# Designing a nanobody against an ArsR family regulator

A surface that mixes positive charge with exposed hydrophobic groups poses a chemical problem: a binder has to cover the greasy parts without stripping water from charges it cannot pair. This site, on an ArsR family DNA-binding transcriptional regulator from Pseudomonadota, sets lysine and arginines beside helices bearing valine, proline and methionine.

Target sequence: MIMEPAALDRIFHALSDRSRRGMVDRLGRGPASVMELAKPLSMTLPTVMKHLSVLESSGLVLSEKAGRVRTYHLQQEALGHLDRWISERNRQS

Starting nanobody: EVQLVESGGGLVQPGGSLTLSCAASGSTSNIREMAWYRQAPGKKRELVAGIGLGGKTKYMDSVKGRFTISRDNAKNSVYLQMNSLRAEDTAVYYCTASTLGEDTGEEDDYWGQGTLVTVSS

A model of the two together, with the target as the first chain:
């Protein structure tokens, strides 16, 4: 995904919250359901679901349904775009 | 507690186009995925196209390049643009929505009543 300004804004907004960064950290270690995210983070299901909506709408996370379980996956491509943006700024004199 | 209302079906000639629409109402805040399925007489129901909350799409192979799914989250609506229609596209098309339960974290599926698309001379 090429970073349009609005797309980059959505990613930075999604990562501006401590709880959402914690979810990204957990998803970096592998896929997870809502319940699997909620228990270790000591968060209610509605709160986790709200944060997952923000993460998914930003493109940082995708989800797939199998039966009654929805599993969330971190999207490394979105992180790659962010990494390139940061790295370019670090190289500029 | 999600109701889905499809529209846009009808009779069309081969090579023609139709746009299907589906509006969701009720408890829509936890909808994650919306999709179109179809079922032709004597055949199993099959996924045609799906679209996630972030806009990621999926299509069955036989409709790729001809059908486009899109979504308006503000209106809780999903659309299927069908171009270059063929006789084998004749089917009842069903709108679906998958939601997460706030109490359980489990997914529930909701279905519309379907809209008939007939591709015939």

All structures and outcomes here were computed, and none came from a measurement. Each design was made from the best one so far, called the parent, and compared with it. Numbering runs sequentially along each chain, and residues belong to the nanobody unless marked as the target's.

1. E33R, in CDR1, was predicted to be deleterious. E33 had formed a salt bridge with target R70, and the variant could not be placed reliably. Reversing the charge probably turned an attraction into a repulsion.

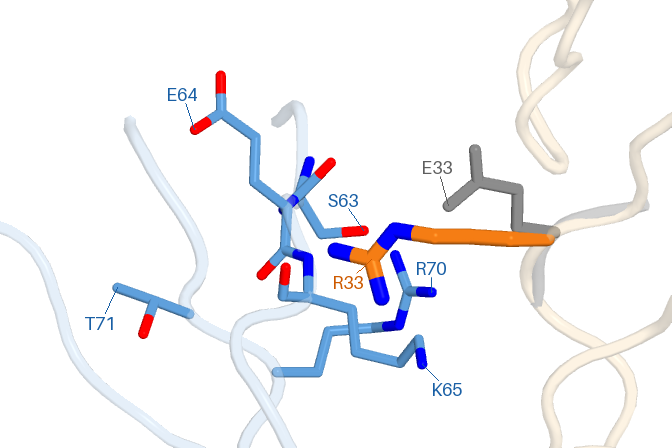
E33R laid onto the parent's pose near target K65 and R70, with the old side chain gray, the new one orange and target residues blue. Only one of the repeated predictions is pictured each time, with dashes for its possible hydrogen bonds; the text follows the consensus of the predictions, so the two can differ.

2. E107Y, in CDR3, was predicted to be strongly deleterious. E107 had rested against target K65, R68 and R70, pairing backbones with R68 and charges with R70. No dependable pose emerged with tyrosine, a bulky, neutral residue that cannot supply that salt bridge.

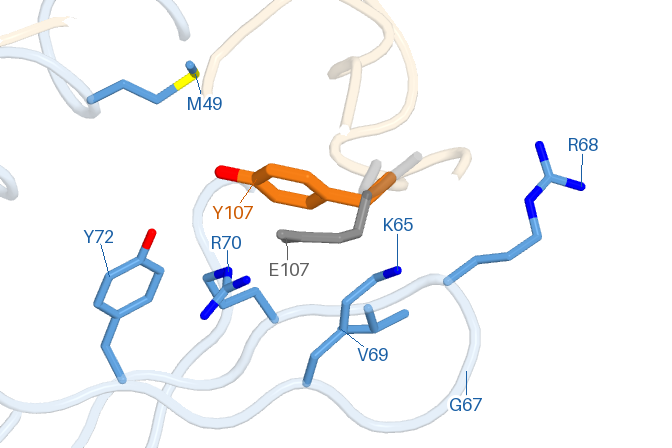
E107Y with target K65, R68 and R70.

3. L53F and S98H together were predicted to be deleterious. In CDR2, L53 had lain against target S53 and E56, while S98 in CDR3 only grazed target K65 and R70. The new binding mode was uncertain, and neither ring could be blamed alone.

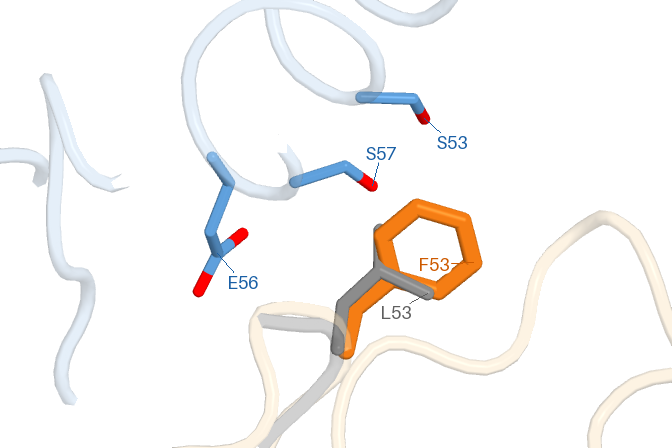
L53F laid onto the parent's pose beside target S53, E56 and S57.

4. The CDR3 substitution G101F was predicted to be deleterious. G101 had just brushed target M49, and the variant had no trustworthy placement. So faint a contact explains little, although the loop may have had trouble accommodating a large ring.

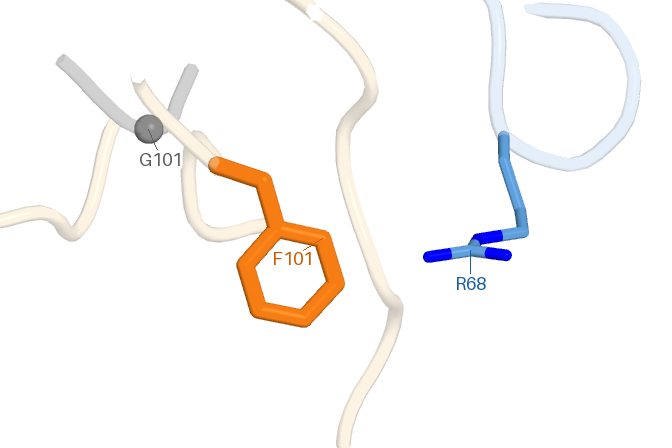
G101F with target R68.

5. G54A, in CDR2, was predicted to be deleterious. Glycine had sat at the fringe of target E56 and S57, and adding a methyl group left the pose unresolved. Tight space or a backbone shape suited to glycine could be the reason.

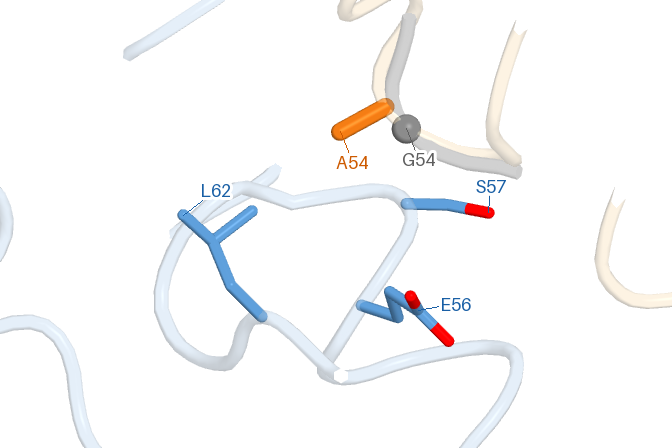
G54A near target E56, S57 and L62.

6. R32K, in CDR1, was predicted to be deleterious. R32 had hydrogen-bonded to target S53 and the backbone of target M49 while leaning on target R70. Lysine kept the charge but yielded no reliable complex, suggesting that arginine's reach and flat, hydrogen-bonding tip mattered.

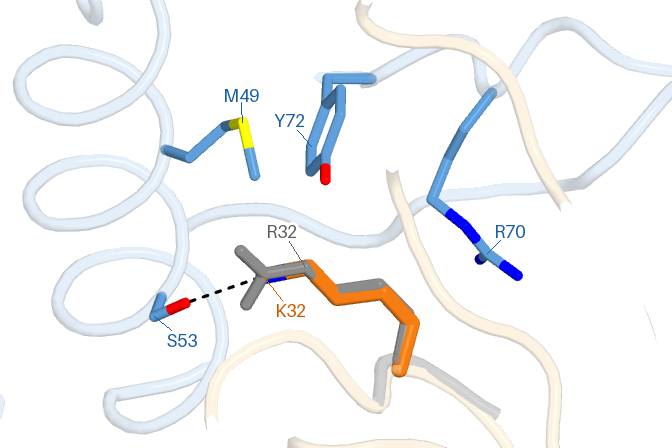
R32K among target M49, S53, R70 and Y72.

7. Combining R32K with G105A was predicted to be deleterious. G105, in CDR3, had made only glancing contact with target L45 and R68. The pose was again uncertain, and alanine here did not make up for replacing R32.

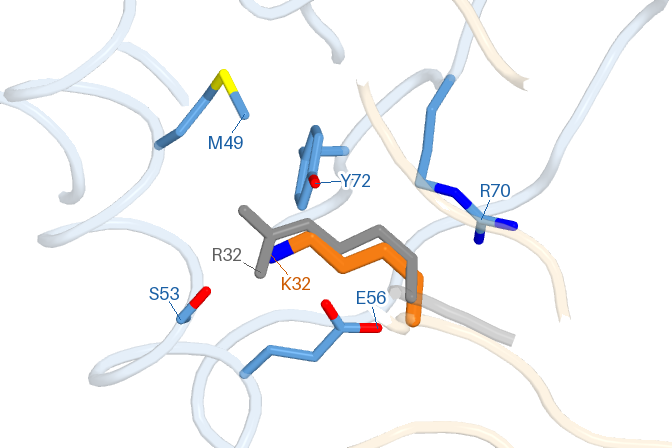
R32K with target M49, S53, E56 and R70.

8. L53H with K56F was predicted to be neutral, and the parent was retained. The pose shifted: position 53 moved from target S53 and E56 to target K50, and position 56 from target L62 to target S57. R32 lost its hydrogen bonds but settled against target M49, and L100 reached target L45, so new packing may have offset the losses.

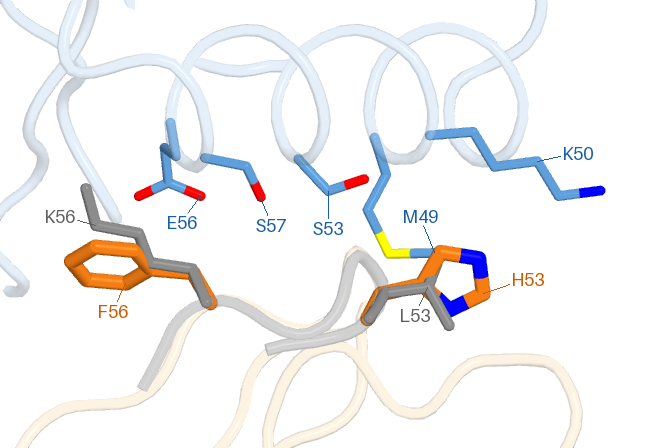
L53H and K56F near target K50, S53 and S57, with the parent laid onto the new pose.

9. E33D with E106L was predicted to be strongly beneficial, and this design became the parent. The shorter D33 kept the salt bridge to target R70. L106 gave up a salt bridge with target R68 but stayed against it, plausibly because arginine's hydrocarbon stem suits leucine. R32 also switched a hydrogen bond from target S53 to target Y72. Neither substitution was tried alone, so the credit belongs to the pair.

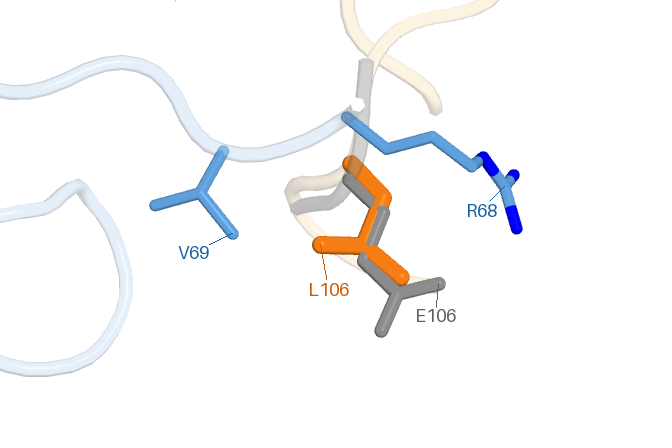
E106L beside target R68 and V69.

10. S98I was predicted to be strongly deleterious. In the new parent, S98 hydrogen-bonded to target K65, whereas isoleucine, with no hydroxyl, only skimmed target K65 and R70. R32 also lost its bond to the target M49 backbone, hinting that the disturbance spread across the interface.

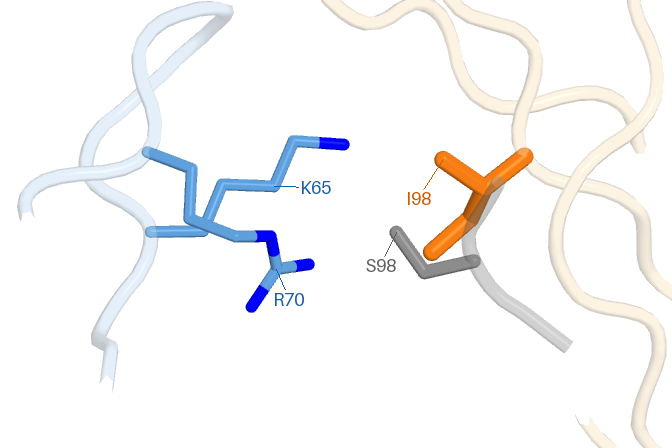
S98I with target K65 and R70.

11. D33Y plus D103W was predicted to be strongly deleterious. D33 had paired with target R70, while D103 in CDR3 scarcely reached target L45. The variant could not be positioned with confidence. Losing the acid at 33 is a plausible cause, though the tryptophan may have contributed.

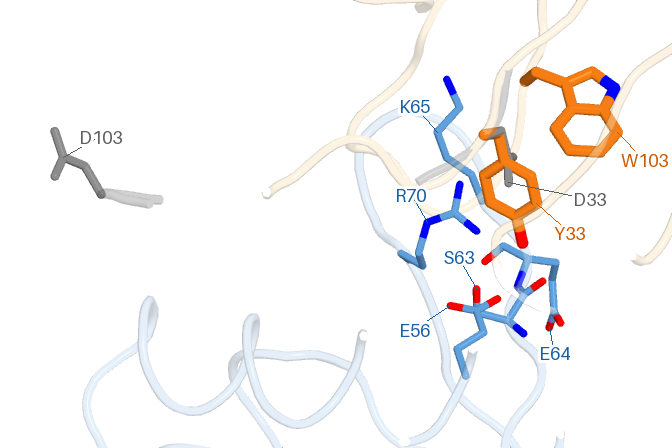
D33Y and D103W laid onto the parent's pose, with target E56, K65 and R70.

12. Together, R32L and E107Y were predicted to be deleterious. L32 touched target M49 and R70 but lacked arginine's hydrogen bonds to target M49 and Y72. Y107 kept the backbone pairing with target R68 and lay against target V34, M49 and R70, without the salt bridge. The added hydrophobic contact apparently did not repay the polar losses.

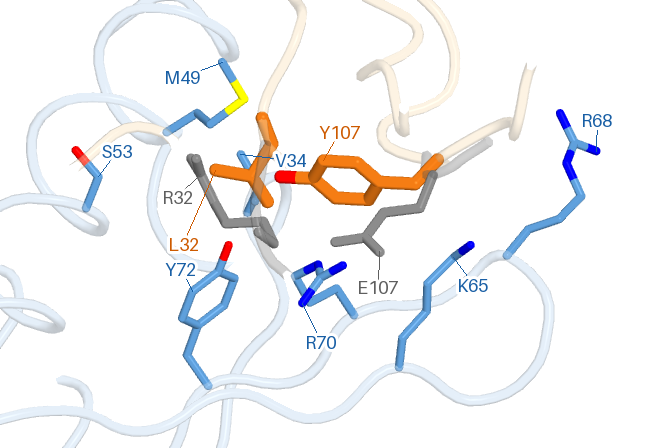
R32L and E107Y among target V34, M49, R68, R70 and Y72.

13. S98M with D109N was predicted to be strongly deleterious. Both positions faced target K65: methionine lost serine's hydrogen bond, and asparagine reduced a salt bridge to a hydrogen bond. Contacts from L100 to target V34 and E102 to target P46 also disappeared. A poorer hold on the lysine may have unsettled CDR3.

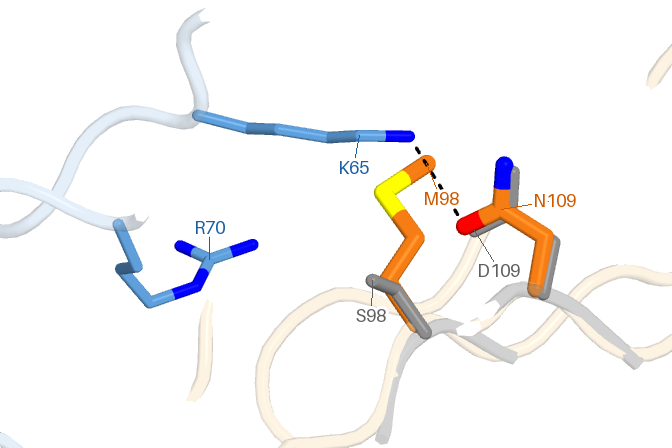
S98M and D109N near target K65 and R70.

14. K56F on its own was predicted to be strongly deleterious. Phenylalanine met target L62 just as lysine had, so the local contacts do not explain the result. Farther away, R32 lost its hydrogen bond to the target M49 backbone. The neutral result in design 8 had involved a second substitution and a different parent.

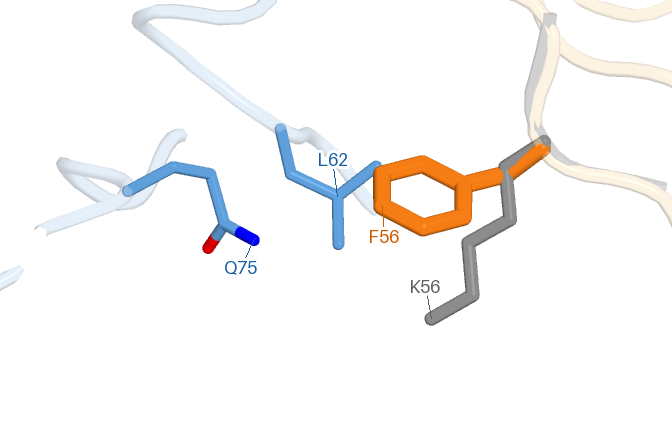
K56F with target L62 and Q75.

15. L106Y was predicted to be deleterious. Tyrosine stayed against target R68 and reached target V69, but E107 lost a hydrogen bond to target R68. R32 traded its bond to target M49 for a salt bridge with target E56 and came close to the like-charged target R70. The larger ring may have displaced other parts of the interface.

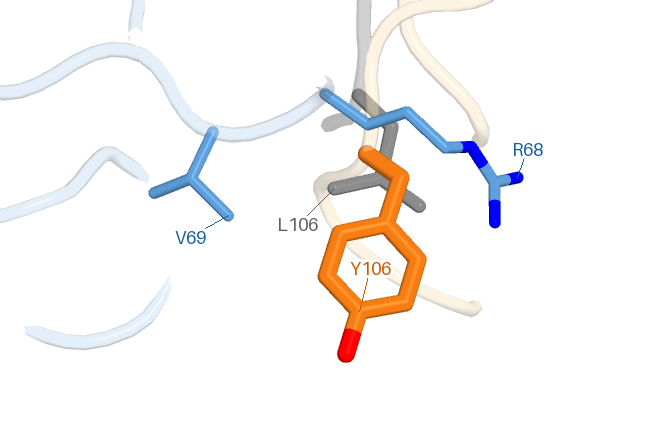
L106Y beside target R68 and V69.

16. E107D was predicted to be beneficial and was carried forward. Aspartate preserved the salt bridge to target R70 and the backbone hydrogen bonds with target R68, and added packing against that residue. L100 now also touched target R70, and L106 reached target V69. The shorter acid probably let CDR3 fit more snugly, although D33 ended up near the like-charged target E56.

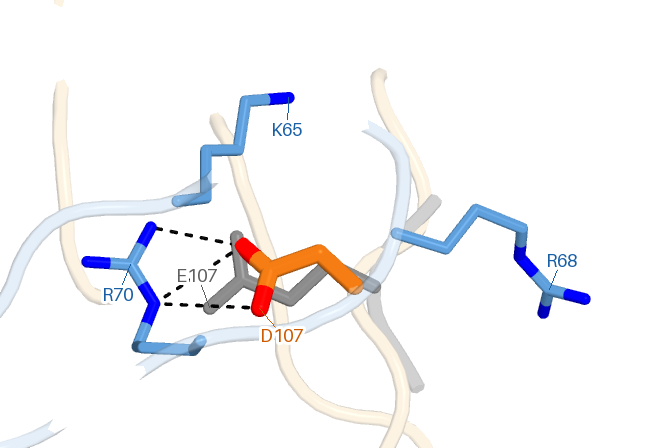
E107D among target K65, R68 and R70.

17. G101N was predicted to be neutral and was not kept. Like glycine, asparagine made only marginal contact with target M49. The position evidently tolerated a modest polar side chain, though phenylalanine had fared poorly in an earlier parent.

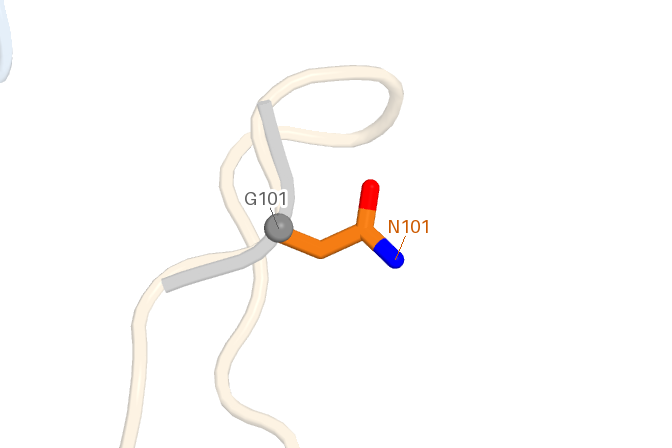
G101N, with no target residue close enough to be drawn.

18. N30I with D108Y was predicted to be strongly deleterious. In CDR1, position 30 went from grazing target M49 to resting on target S53. In CDR3, Y108 replaced a salt bridge to target R68 with simple packing. D107 gained a salt bridge to target K65, but R32, E102 and L106 lost their contacts with target Y72, P46 and V69, respectively. The two substitutions' effects could not be separated.

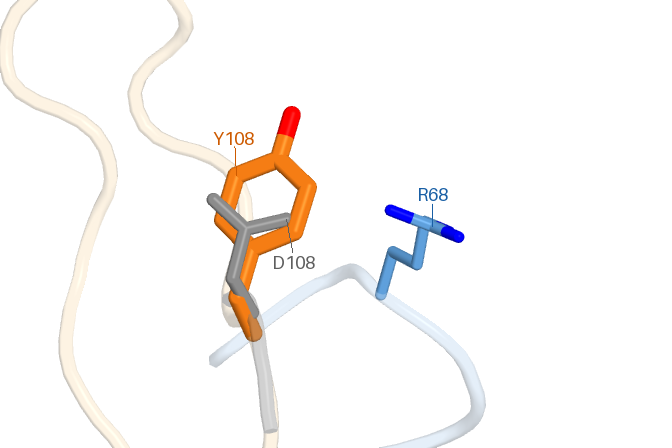
D108Y with target R68.

The best design overall was design 16, which carried E33D, E106L and D107 in place of E107. Together, these substitutions were predicted to be strongly beneficial relative to the start, and the interface was modelled with confidence.

Final nanobody: EVQLVESGGGLVQPGGSLTLSCAASGSTSNIRDMAWYRQAPGKKRELVAGIGLGGKTKYMDSVKGRFTISRDNAKNSVYLQMNSLRAEDTAVYYCTASTLGEDTGLDDDYWGQGTLVTVSS

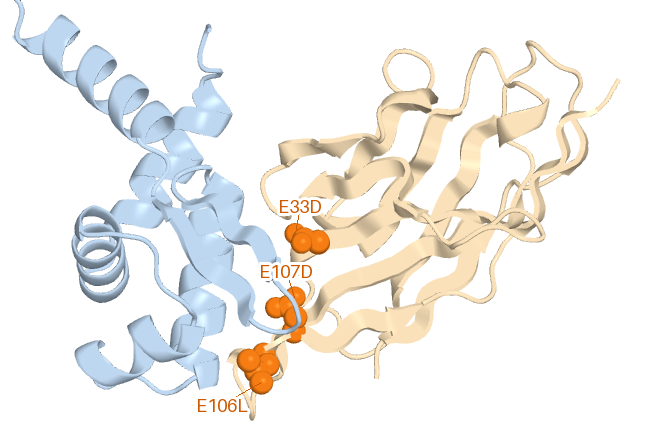
The final complex, with the target pale blue, the nanobody pale orange and the side chains changed by E33D, E106L and E107D as orange spheres.

Against this target, the predictions favor acids facing the basic patch: D33 and D107 for target R70, D108 for target R68 and D109 for target K65, with the small hydroxyl-bearing S98 also serving that lysine. Length appears to matter alongside charge, since aspartate outperformed glutamate at 107, where the backbone also pairs with target R68. Arginine is preferred at 32, where it hydrogen-bonds to target Y72 and the target M49 backbone.

Around this polar core, the favored model has leucines for packing: L53 on target S53 and E56, L100 on target V34 and M49, and L106 on target R68 and V69. It also keeps G54 and K56. The predictions argue against removing the acids that face target R70, enlarging S98, or adding aromatic bulk, which improved no design in which it appeared.